Nanobody variants against a phage gp6-like head-tail connector protein

The target is a phage gp6-like head-tail connector protein from bacteria, or possibly one domain of it. The site is a helical surface where aromatic and aliphatic side chains lie beside acidic and other polar ones.

Target sequence: MMYTIEQARNILRVDGSDNDEQITALVSAIPDYLTETTGYKAKDGVFSPVALTAGRFILWQWYYGENSDVDKVQRVIDCLLKALPAERAVNES

The binder is a 122-residue nanobody with this starting sequence: EVQLVESGGGLVQPGGSLRLSCAASGFTFSDYSMSWVRQAPGKGLEWIGRIFTSGHVIYNPSLESLVTISRDNSKNTLYLQMNSLRAEDTATYYCARVNKYLPGLLESLDYWGQGTTVTVSS

Modelled complex:
């Protein structure tokens, strides 16, 4: 998984395990979203720092939905997704 | 012209099951993530889940035990299987296409069908 359940809870500022099923389901879909939007795929299961940062904001947006500051979070995500192909190419050389 | 047409709604008894279909046309279905959303009478929109182009599905956790989303790219069709239906599942069910460049689960839905109505009543 892109994040452990403990890391994901920390990202979301969630206490305890009551939401673990939802959180795990969302985390498991983030790689598919990155691939659909940018073509990005982790190399040997290792995610780049930019991908990990984008994933944190995507997880937040998906978990909190209408209770988040959608416009600001969406702009940050958009900027990070535009950086993924360039960052990935540098890391692979 | 993107079109999404839901079907399969109707009256069902509590505890029953129903499968909804969404026929897609006007775009390359296999290139798009798809979503189901419902709206109970007098209520707001409730997101049910999203199926990615890979076939991976994420669900609203309050509904996950009741629903299964699938797709058949050869038929340009999205499905929603609902089981153990209850009166609170009475709603209009919408099929929607995901704009992949918007990360929000509801905010990303750019084209919607007209909906199919499910009534759960004894």
């Amino acid at each position: 998984m892109m994040y452990t359940i403990e890391q994901a809870r920390n990202i979301l500022r969630v206490d305890g395990s009551d939401n673990d099923e939802q959180i795990t389901a969302l985390v498991s879909a983030i790689p598919d979203y990155l691939t659909e939007t940018t073509g990005y795929k982790a190399k040997d299961g290792v995610f780049s720092p930019v991908a990990l940062t984008a994933g944190r904001f995507i997880l937040w947006q998906w978990y909190y939905g209408e209770n988040s500051d959608v416009d600001k979070v969406q702009r940050v995500i958009d900027c990070l997704l535009k950086a993924l192909p360039a960052e990935r190419a540098v890391n692979e050389s | 012209e993107v079109q999404l047409v839901e079907s399969g709604g109707g009256l069902v008894q509590p505890g029953g099951s129903l499968r909804l279909s969404c026929a897609a046309s006007g775009f390359t279905f296999s290139d798009y993530s798809m979503s189901w959303v419902r709206q109970a009478p007098g209520k707001g929109l409730e997101w049910i889940g999203r199926i990615f182009t890979s076939g991976h599905v994420i669900y609203n956790p309050s509904l996950e035990s009741l629903v299964t989303i699938s797709r058949d790219n050869s038929k340009n069709t999205l499905y929603l299987q609902m089981n153990s239906l209850r009166a609170e599942d009475t709603a209009t069910y919408y099929c929607a296409r995901v704009n992949k460049y918007l990360p929000g689960l509801l905010e990303s839905l750019d084209y919607w069908g007209q909906g199919t109505t499910v009534t759960v009543s004894s």

Numbering runs sequentially along each chain and follows no antibody scheme. Every structure and every effect on binding described here is computed, and none is measured.

1. H56Y changes a CDR2 histidine that hydrogen-bonds to target Ser28 and Asp32 and lies against Ser28 and Ala29. Predicted affinity is lower, so the starting design remains the running best. The variant cannot be placed reliably on the target, but the larger tyrosine may be unable to reproduce the imidazole's polar contacts.

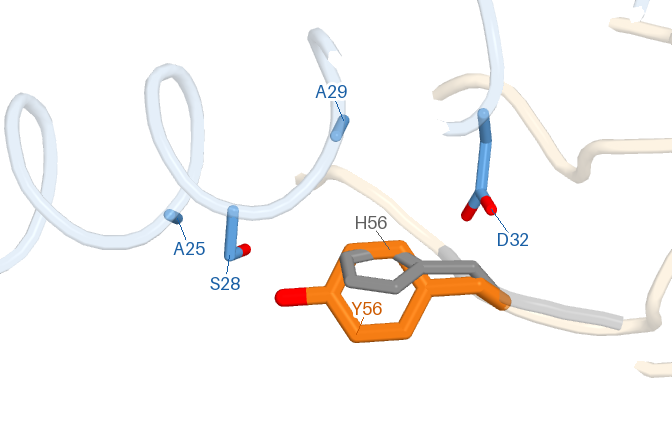
H56Y overlaid on the earlier pose, with the old side chain gray, the new one orange, and target Ser28, Ala29 and Asp32 blue. The close-ups each come from a single predicted structure, whose polar contacts are dashed; the discussion ignores those that don't recur across predictions.

2. S33K replaces the CDR1 serine that hydrogen-bonds to target Glu36. The variant comes out behind in the prediction. Its binding geometry is uncertain. Lysine complements glutamate in charge, but it may be too long for a spot where serine already reaches.

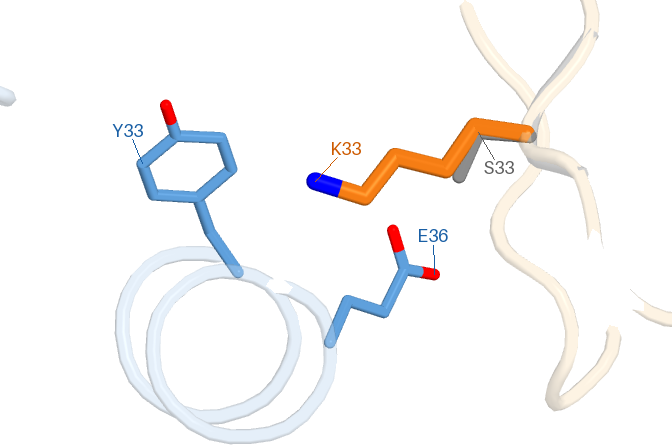
S33K superimposed on the earlier pose, beside target Tyr33 and Glu36.

3. I58L alters the binder's Ile58, a CDR2 residue resting on target Leu26 and Trp62. Predicted affinity increases, and this becomes the running best. Leucine keeps both contacts and adds target Ala25 and Ala29. Moving the branch one carbon outward probably fits the same hydrophobic volume more closely to the helix.

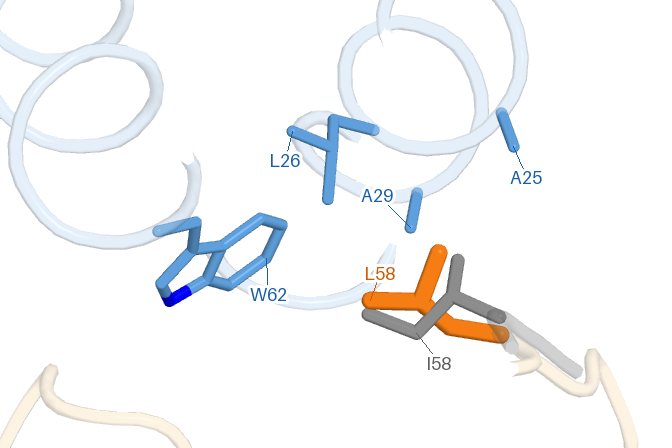
I58L among target Ala25, Leu26, Ala29 and Trp62.

4. L58K puts a charge in place of that leucine, which touches target Ala25, Leu26, Ala29 and Trp62. Predicted affinity is much lower, and leucine stays. No dependable pose emerges, though a likely cost is stripping water from an ammonium group against a nonpolar patch.

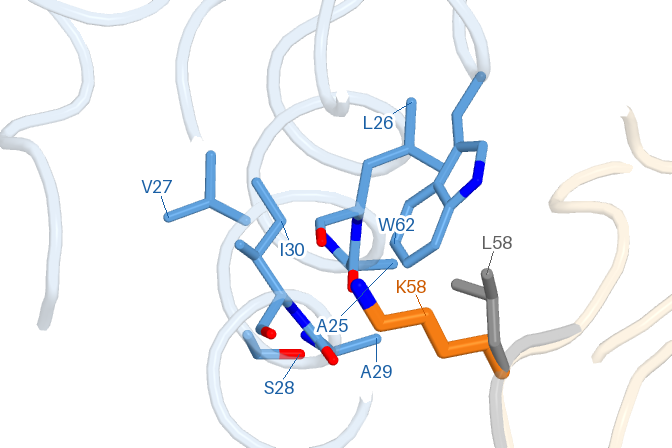
L58K laid onto the earlier pose, near target Ala25, Leu26, Ala29 and Trp62.

5. F52R exchanges the CDR2 phenylalanine lying across target Ala29, Asp32 and Tyr33. This variant comes out far behind in the prediction. Its placement is unresolved. The nearby acids apparently offer arginine too little to make up for the ring's packing.

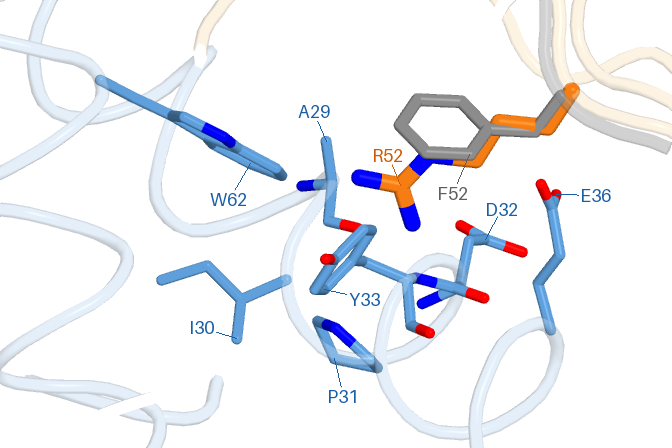
F52R on the earlier pose, with target Ala29, Asp32, Tyr33 and Glu36.

6. G104A adds a methyl group to a CDR3 glycine that only grazes target Gln61. Predicted affinity is essentially unchanged, and glycine is kept. Alanine makes the same marginal contact, so the methyl seems to find little to engage.

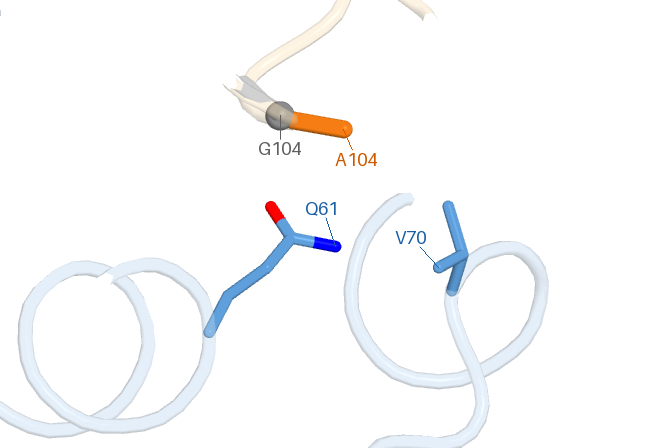
G104A near target Gln61 and Val70.

7. T53Y, S54K, H56E and K100V come together. In CDR2, Thr53 and Ser54 hydrogen-bond to target Glu36 and Asp32 respectively, while His56 rests on target Ser28, Ala29 and Asp32. In CDR3, Lys100 hydrogen-bonds to target Tyr33 and Glu36 and touches Thr37. Predicted affinity decreases sharply, and the set is dropped. There is no trustworthy pose to inspect. A glutamate beside target Asp32 could be repelled, but no single edit can be blamed.

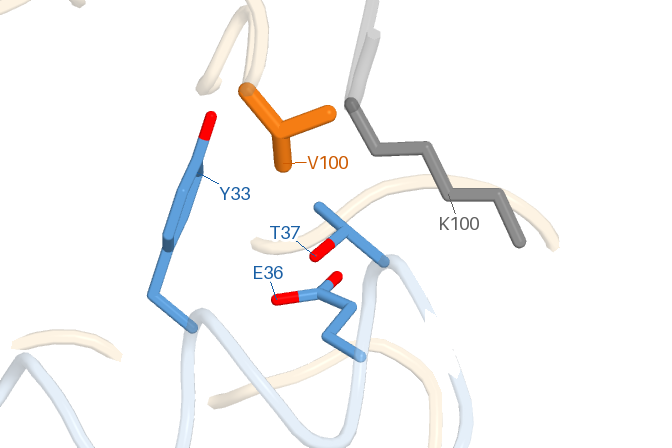
K100V with target Tyr33, Glu36 and Thr37.

8. P103V replaces a CDR3 proline that touches target Gln74 and Ile77 and makes a backbone hydrogen bond to Trp62. Predicted affinity is much higher, giving a new running best. Valine retains those contacts and also reaches the target's Tyr33, Ile58 and Gln61. The backbones of binder Val103 and Tyr101 both gain hydrogen bonds to target Gln74. Removing the proline ring frees an amide NH and relaxes the backbone, which probably lets the loop settle while valine fills the space between helices.

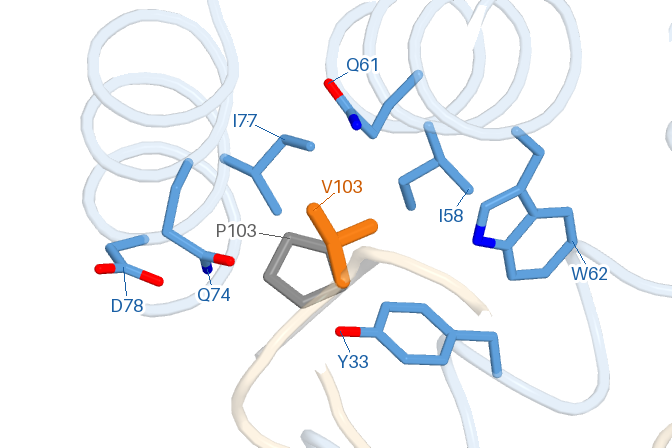
P103V among target Tyr33, Ile58, Gln61, Trp62, Gln74 and Ile77.

9. L105K changes the CDR3 leucine that leans on target Trp62. The prediction puts the variant far behind the running best. Lysine still touches Trp62 and hydrogen-bonds to its backbone, and gains elsewhere include a salt bridge from binder Arg50 to target Glu36. However, binder Thr53 and Lys100 each lose a hydrogen bond, and Leu58 loses target Ala25. The charge may unsettle the interface more than the new contacts can repay.

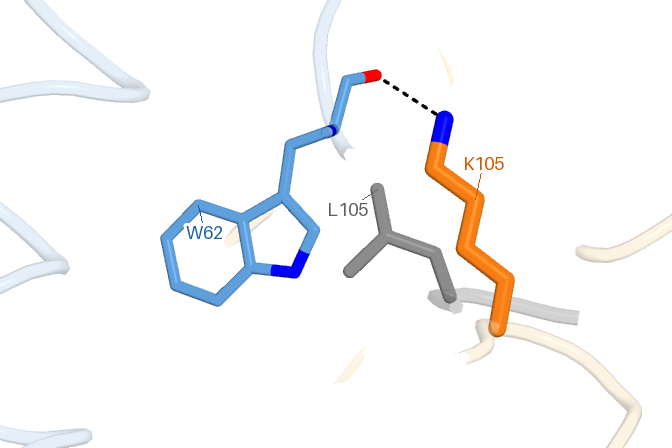
L105K beside target Trp62.

10. H56Y, Y101G, V103P and L105F span two loops. Binder His56 lies on target Ser28, Ala29 and Asp32, while in CDR3 Tyr101 bonds to target Gln74, Val103 sits between the helices, and Leu105 meets target Trp62. Predicted affinity is lower, so the running best stands. Binder Tyr56 bonds to the backbone of target Ala25, and Phe105 keeps the tryptophan contact. Pro103 packs less widely, both backbone bonds to target Gln74 disappear, and binder Lys100 loses its hydrogen bonds. A looser CDR3 is the likely cause, consistent with variant 8.

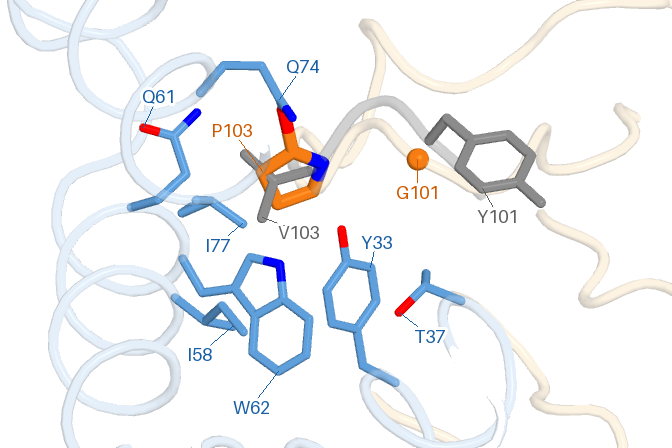
V103P and Y101G with target Tyr33, Thr37, Trp62, Gln74 and Ile77.

11. R50W, T53Y, V103Y and L105W introduce large aromatics. Binder Arg50 only brushes target Tyr33, Thr53 bonds to target Glu36, and Val103 and Leu105 sit around target Trp62. Predicted affinity decreases steeply, and none is kept. The model gives no clear docking, and so much added bulk may simply hold the surfaces apart.

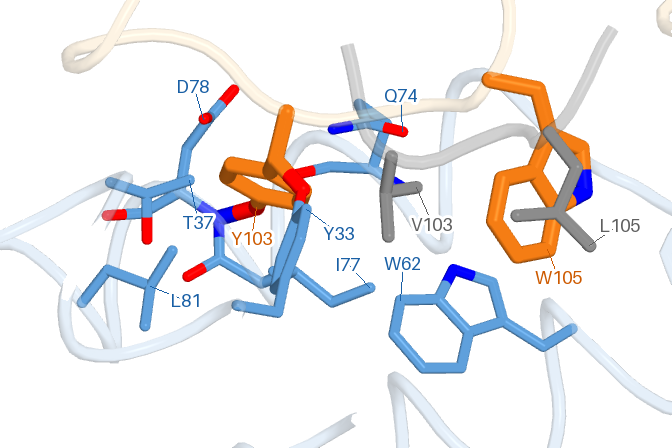
V103Y and L105W near target Tyr33, Trp62, Gln74 and Ile77.

12. T53L, K100V, Y101F and L105F make the binding face less polar. Beforehand, binder Thr53 and Lys100 hydrogen-bond to target Glu36, Tyr101 bonds through its backbone to target Gln74, and Leu105 touches target Trp62. The variant comes out ahead in the prediction, and all four edits enter the running best. Leu53 and Val100 give up side-chain hydrogen bonds but keep their backbone bonds and packing. Phe101 adds contact with target Thr37, Phe105 with target Leu26, and Val103 now packs against target Trp62. Broader nonpolar contact plausibly explains the gain, though the credit belongs to the group.

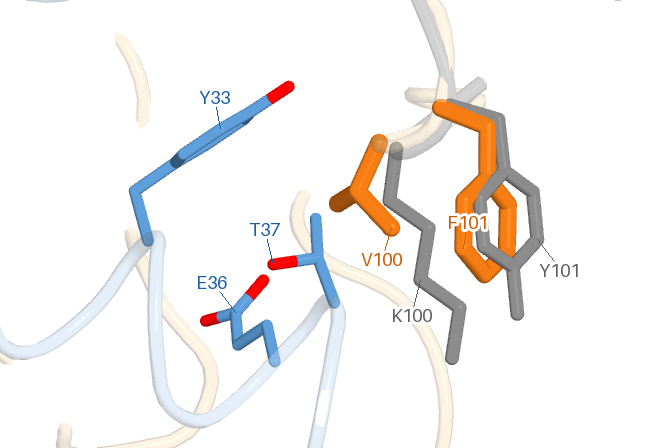
K100V and Y101F beside target Tyr33, Glu36 and Thr37.

13. L53T, H56F, F101L and F105L alter the binder's leucine on target Glu36, its histidine bonded to target Asp32, and its phenylalanines on target Thr37, Leu26 and Trp62. Predicted affinity is far lower than for the running best. Thr53 hardly reaches the glutamate, Phe56 packs without a hydrogen bond, and the new leucines miss target Thr37 and Leu26. Several losses probably add up.

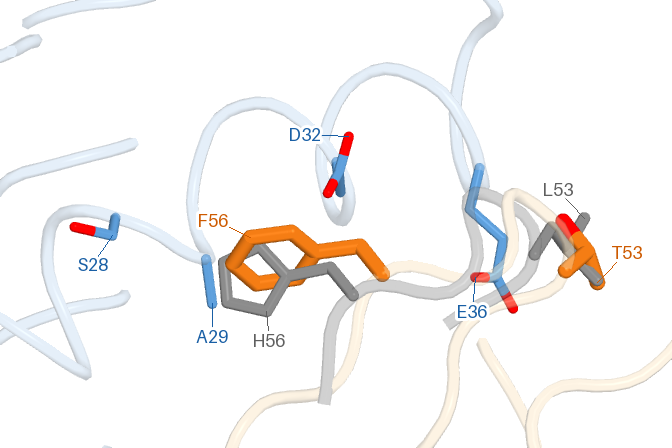
H56F and L53T with target Ser28, Ala29, Asp32 and Glu36.

14. L53H, H56L, F101H and V103Y change the binder's contacts with target Glu36, Asp32 and Thr37, along with the valine between the helices. This combination comes out well behind in the prediction and is set aside. His53 gains a hydrogen bond to target Glu36, but Leu56 touches only target Ala29 and His101 scarcely meets the surface. Tyr103 retains only packing against target Gln74, and CDR3 loses its backbone hydrogen bonds. Tyrosine may be too large for the valine's niche, although the other edits confound that reading.

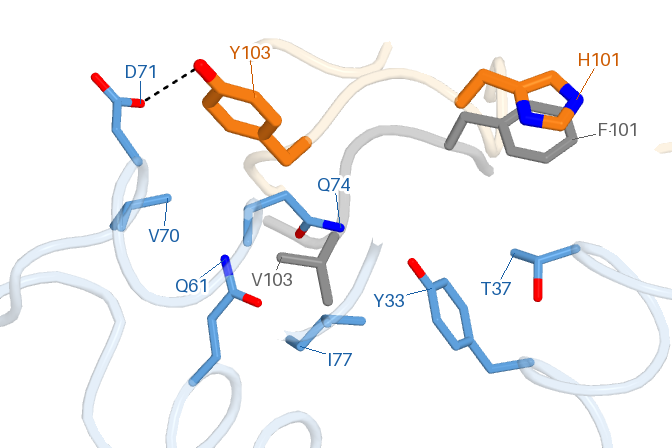
V103Y and F101H near target Tyr33, Thr37, Gln61, Gln74 and Ile77.

15. S33A, R50G, F52Y and L58I affect CDR1 and CDR2. Binder Ser33 bonds to target Glu36, Arg50 skims target Tyr33, Phe52 covers the helix from target Ala29 to Glu36, and Leu58 occupies the patch around target Leu26. Predicted affinity decreases greatly, leaving the running best in place. No reliable complex is obtained. Alanine cannot make the serine's side-chain bond, and isoleucine is the less favored residue in variant 3, so both may contribute.

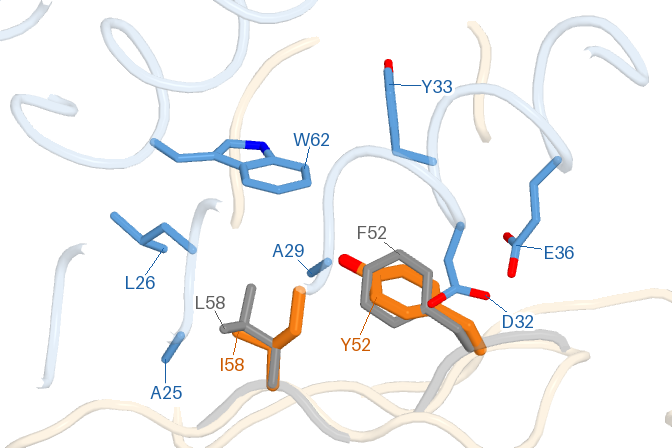
F52Y and L58I overlaid on the earlier pose, with target Leu26, Ala29, Asp32, Tyr33 and Trp62.

16. F52Y, L53F, V103N and F105L replace binder Phe52 and Leu53, both against target Glu36, and Val103 and Phe105, both against target Trp62. The variant falls far behind the running best in the prediction. Its contacts cannot be read with confidence. A polar asparagine in the valine's largely hydrophobic niche is one plausible cost.

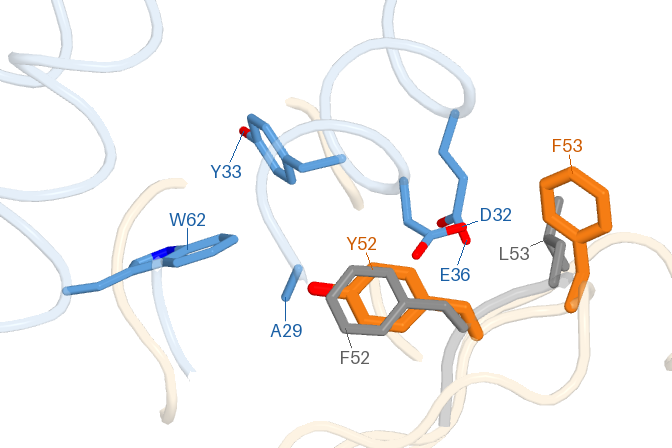
F52Y and L53F superimposed on the earlier pose, near target Ala29, Asp32, Tyr33 and Glu36.

17. L53T, V100P, G104S and F105L change binder Leu53 on target Glu36, Val100 with its backbone bond to target Tyr33, the peripheral Gly104, and Phe105 on target Leu26 and Trp62. Predicted affinity stays about level, and the edits are not carried forward. Thr53 regains its side-chain bond to the glutamate, Pro100 loses the backbone bond, Ser104 remains marginal, and Leu105 misses target Leu26. Binder His56 also loses its hydrogen bond. The contacts do not readily explain the tie. Since L53T and F105L also occur in variant 13, the large drop there may owe more to H56F or F101L.

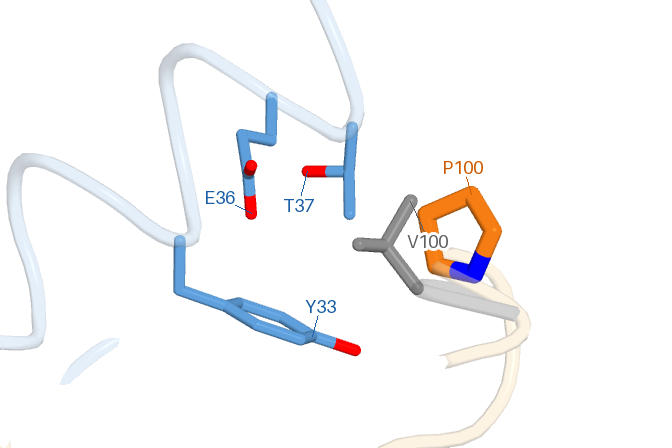
V100P beside target Tyr33, Glu36 and Thr37.

The overall best is variant 12, which carries T53L, I58L, K100V, Y101F, P103V and L105F. Its predicted affinity is much higher than the starting design's, and its interface is modelled with confidence.

Final sequence: EVQLVESGGGLVQPGGSLRLSCAASGFTFSDYSMSWVRQAPGKGLEWIGRIFLSGHVLYNPSLESLVTISRDNSKNTLYLQMNSLRAEDTATYYCARVNVFLVGFLESLDYWGQGTTVTVSS

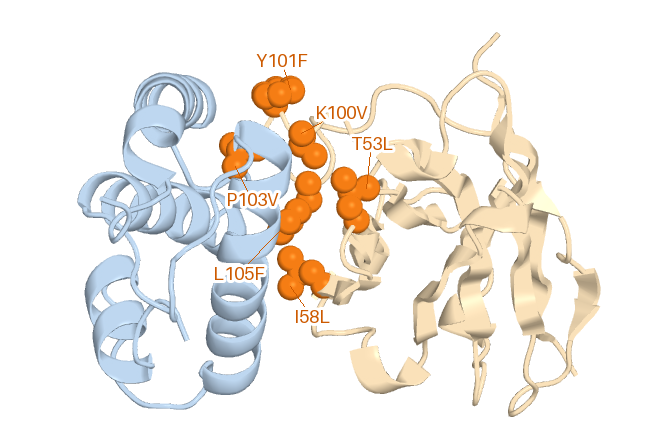
The whole final complex, with the target pale blue, the binder pale orange, and side chains that differ from the start as orange spheres.

Against this target, the predictions favor closely fitted hydrophobic side chains supported by backbone hydrogen bonds. The clearest preferences are a compact valine at binder position 103, with its backbone bonded to target Trp62 and Gln74, and leucine at 58 on the patch around target Leu26. Binder Phe52 supplies a ring against target Tyr33, and position 105 suits leucine or phenylalanine against target Trp62. Nonpolar residues at 53, 100 and 101 are favored only as part of a group. Along the acidic edge, the best design keeps short polar partners: binder Ser33 for target Glu36, and binder Ser54 and His56 for target Asp32.

The predictions disfavor positive charges at binder positions 33, 52, 58 and 105, despite the target's acids, as well as tyrosine at 56 and proline at 103. Bulky or polar residues at 103 also look unfavorable, though that evidence comes only from combined edits.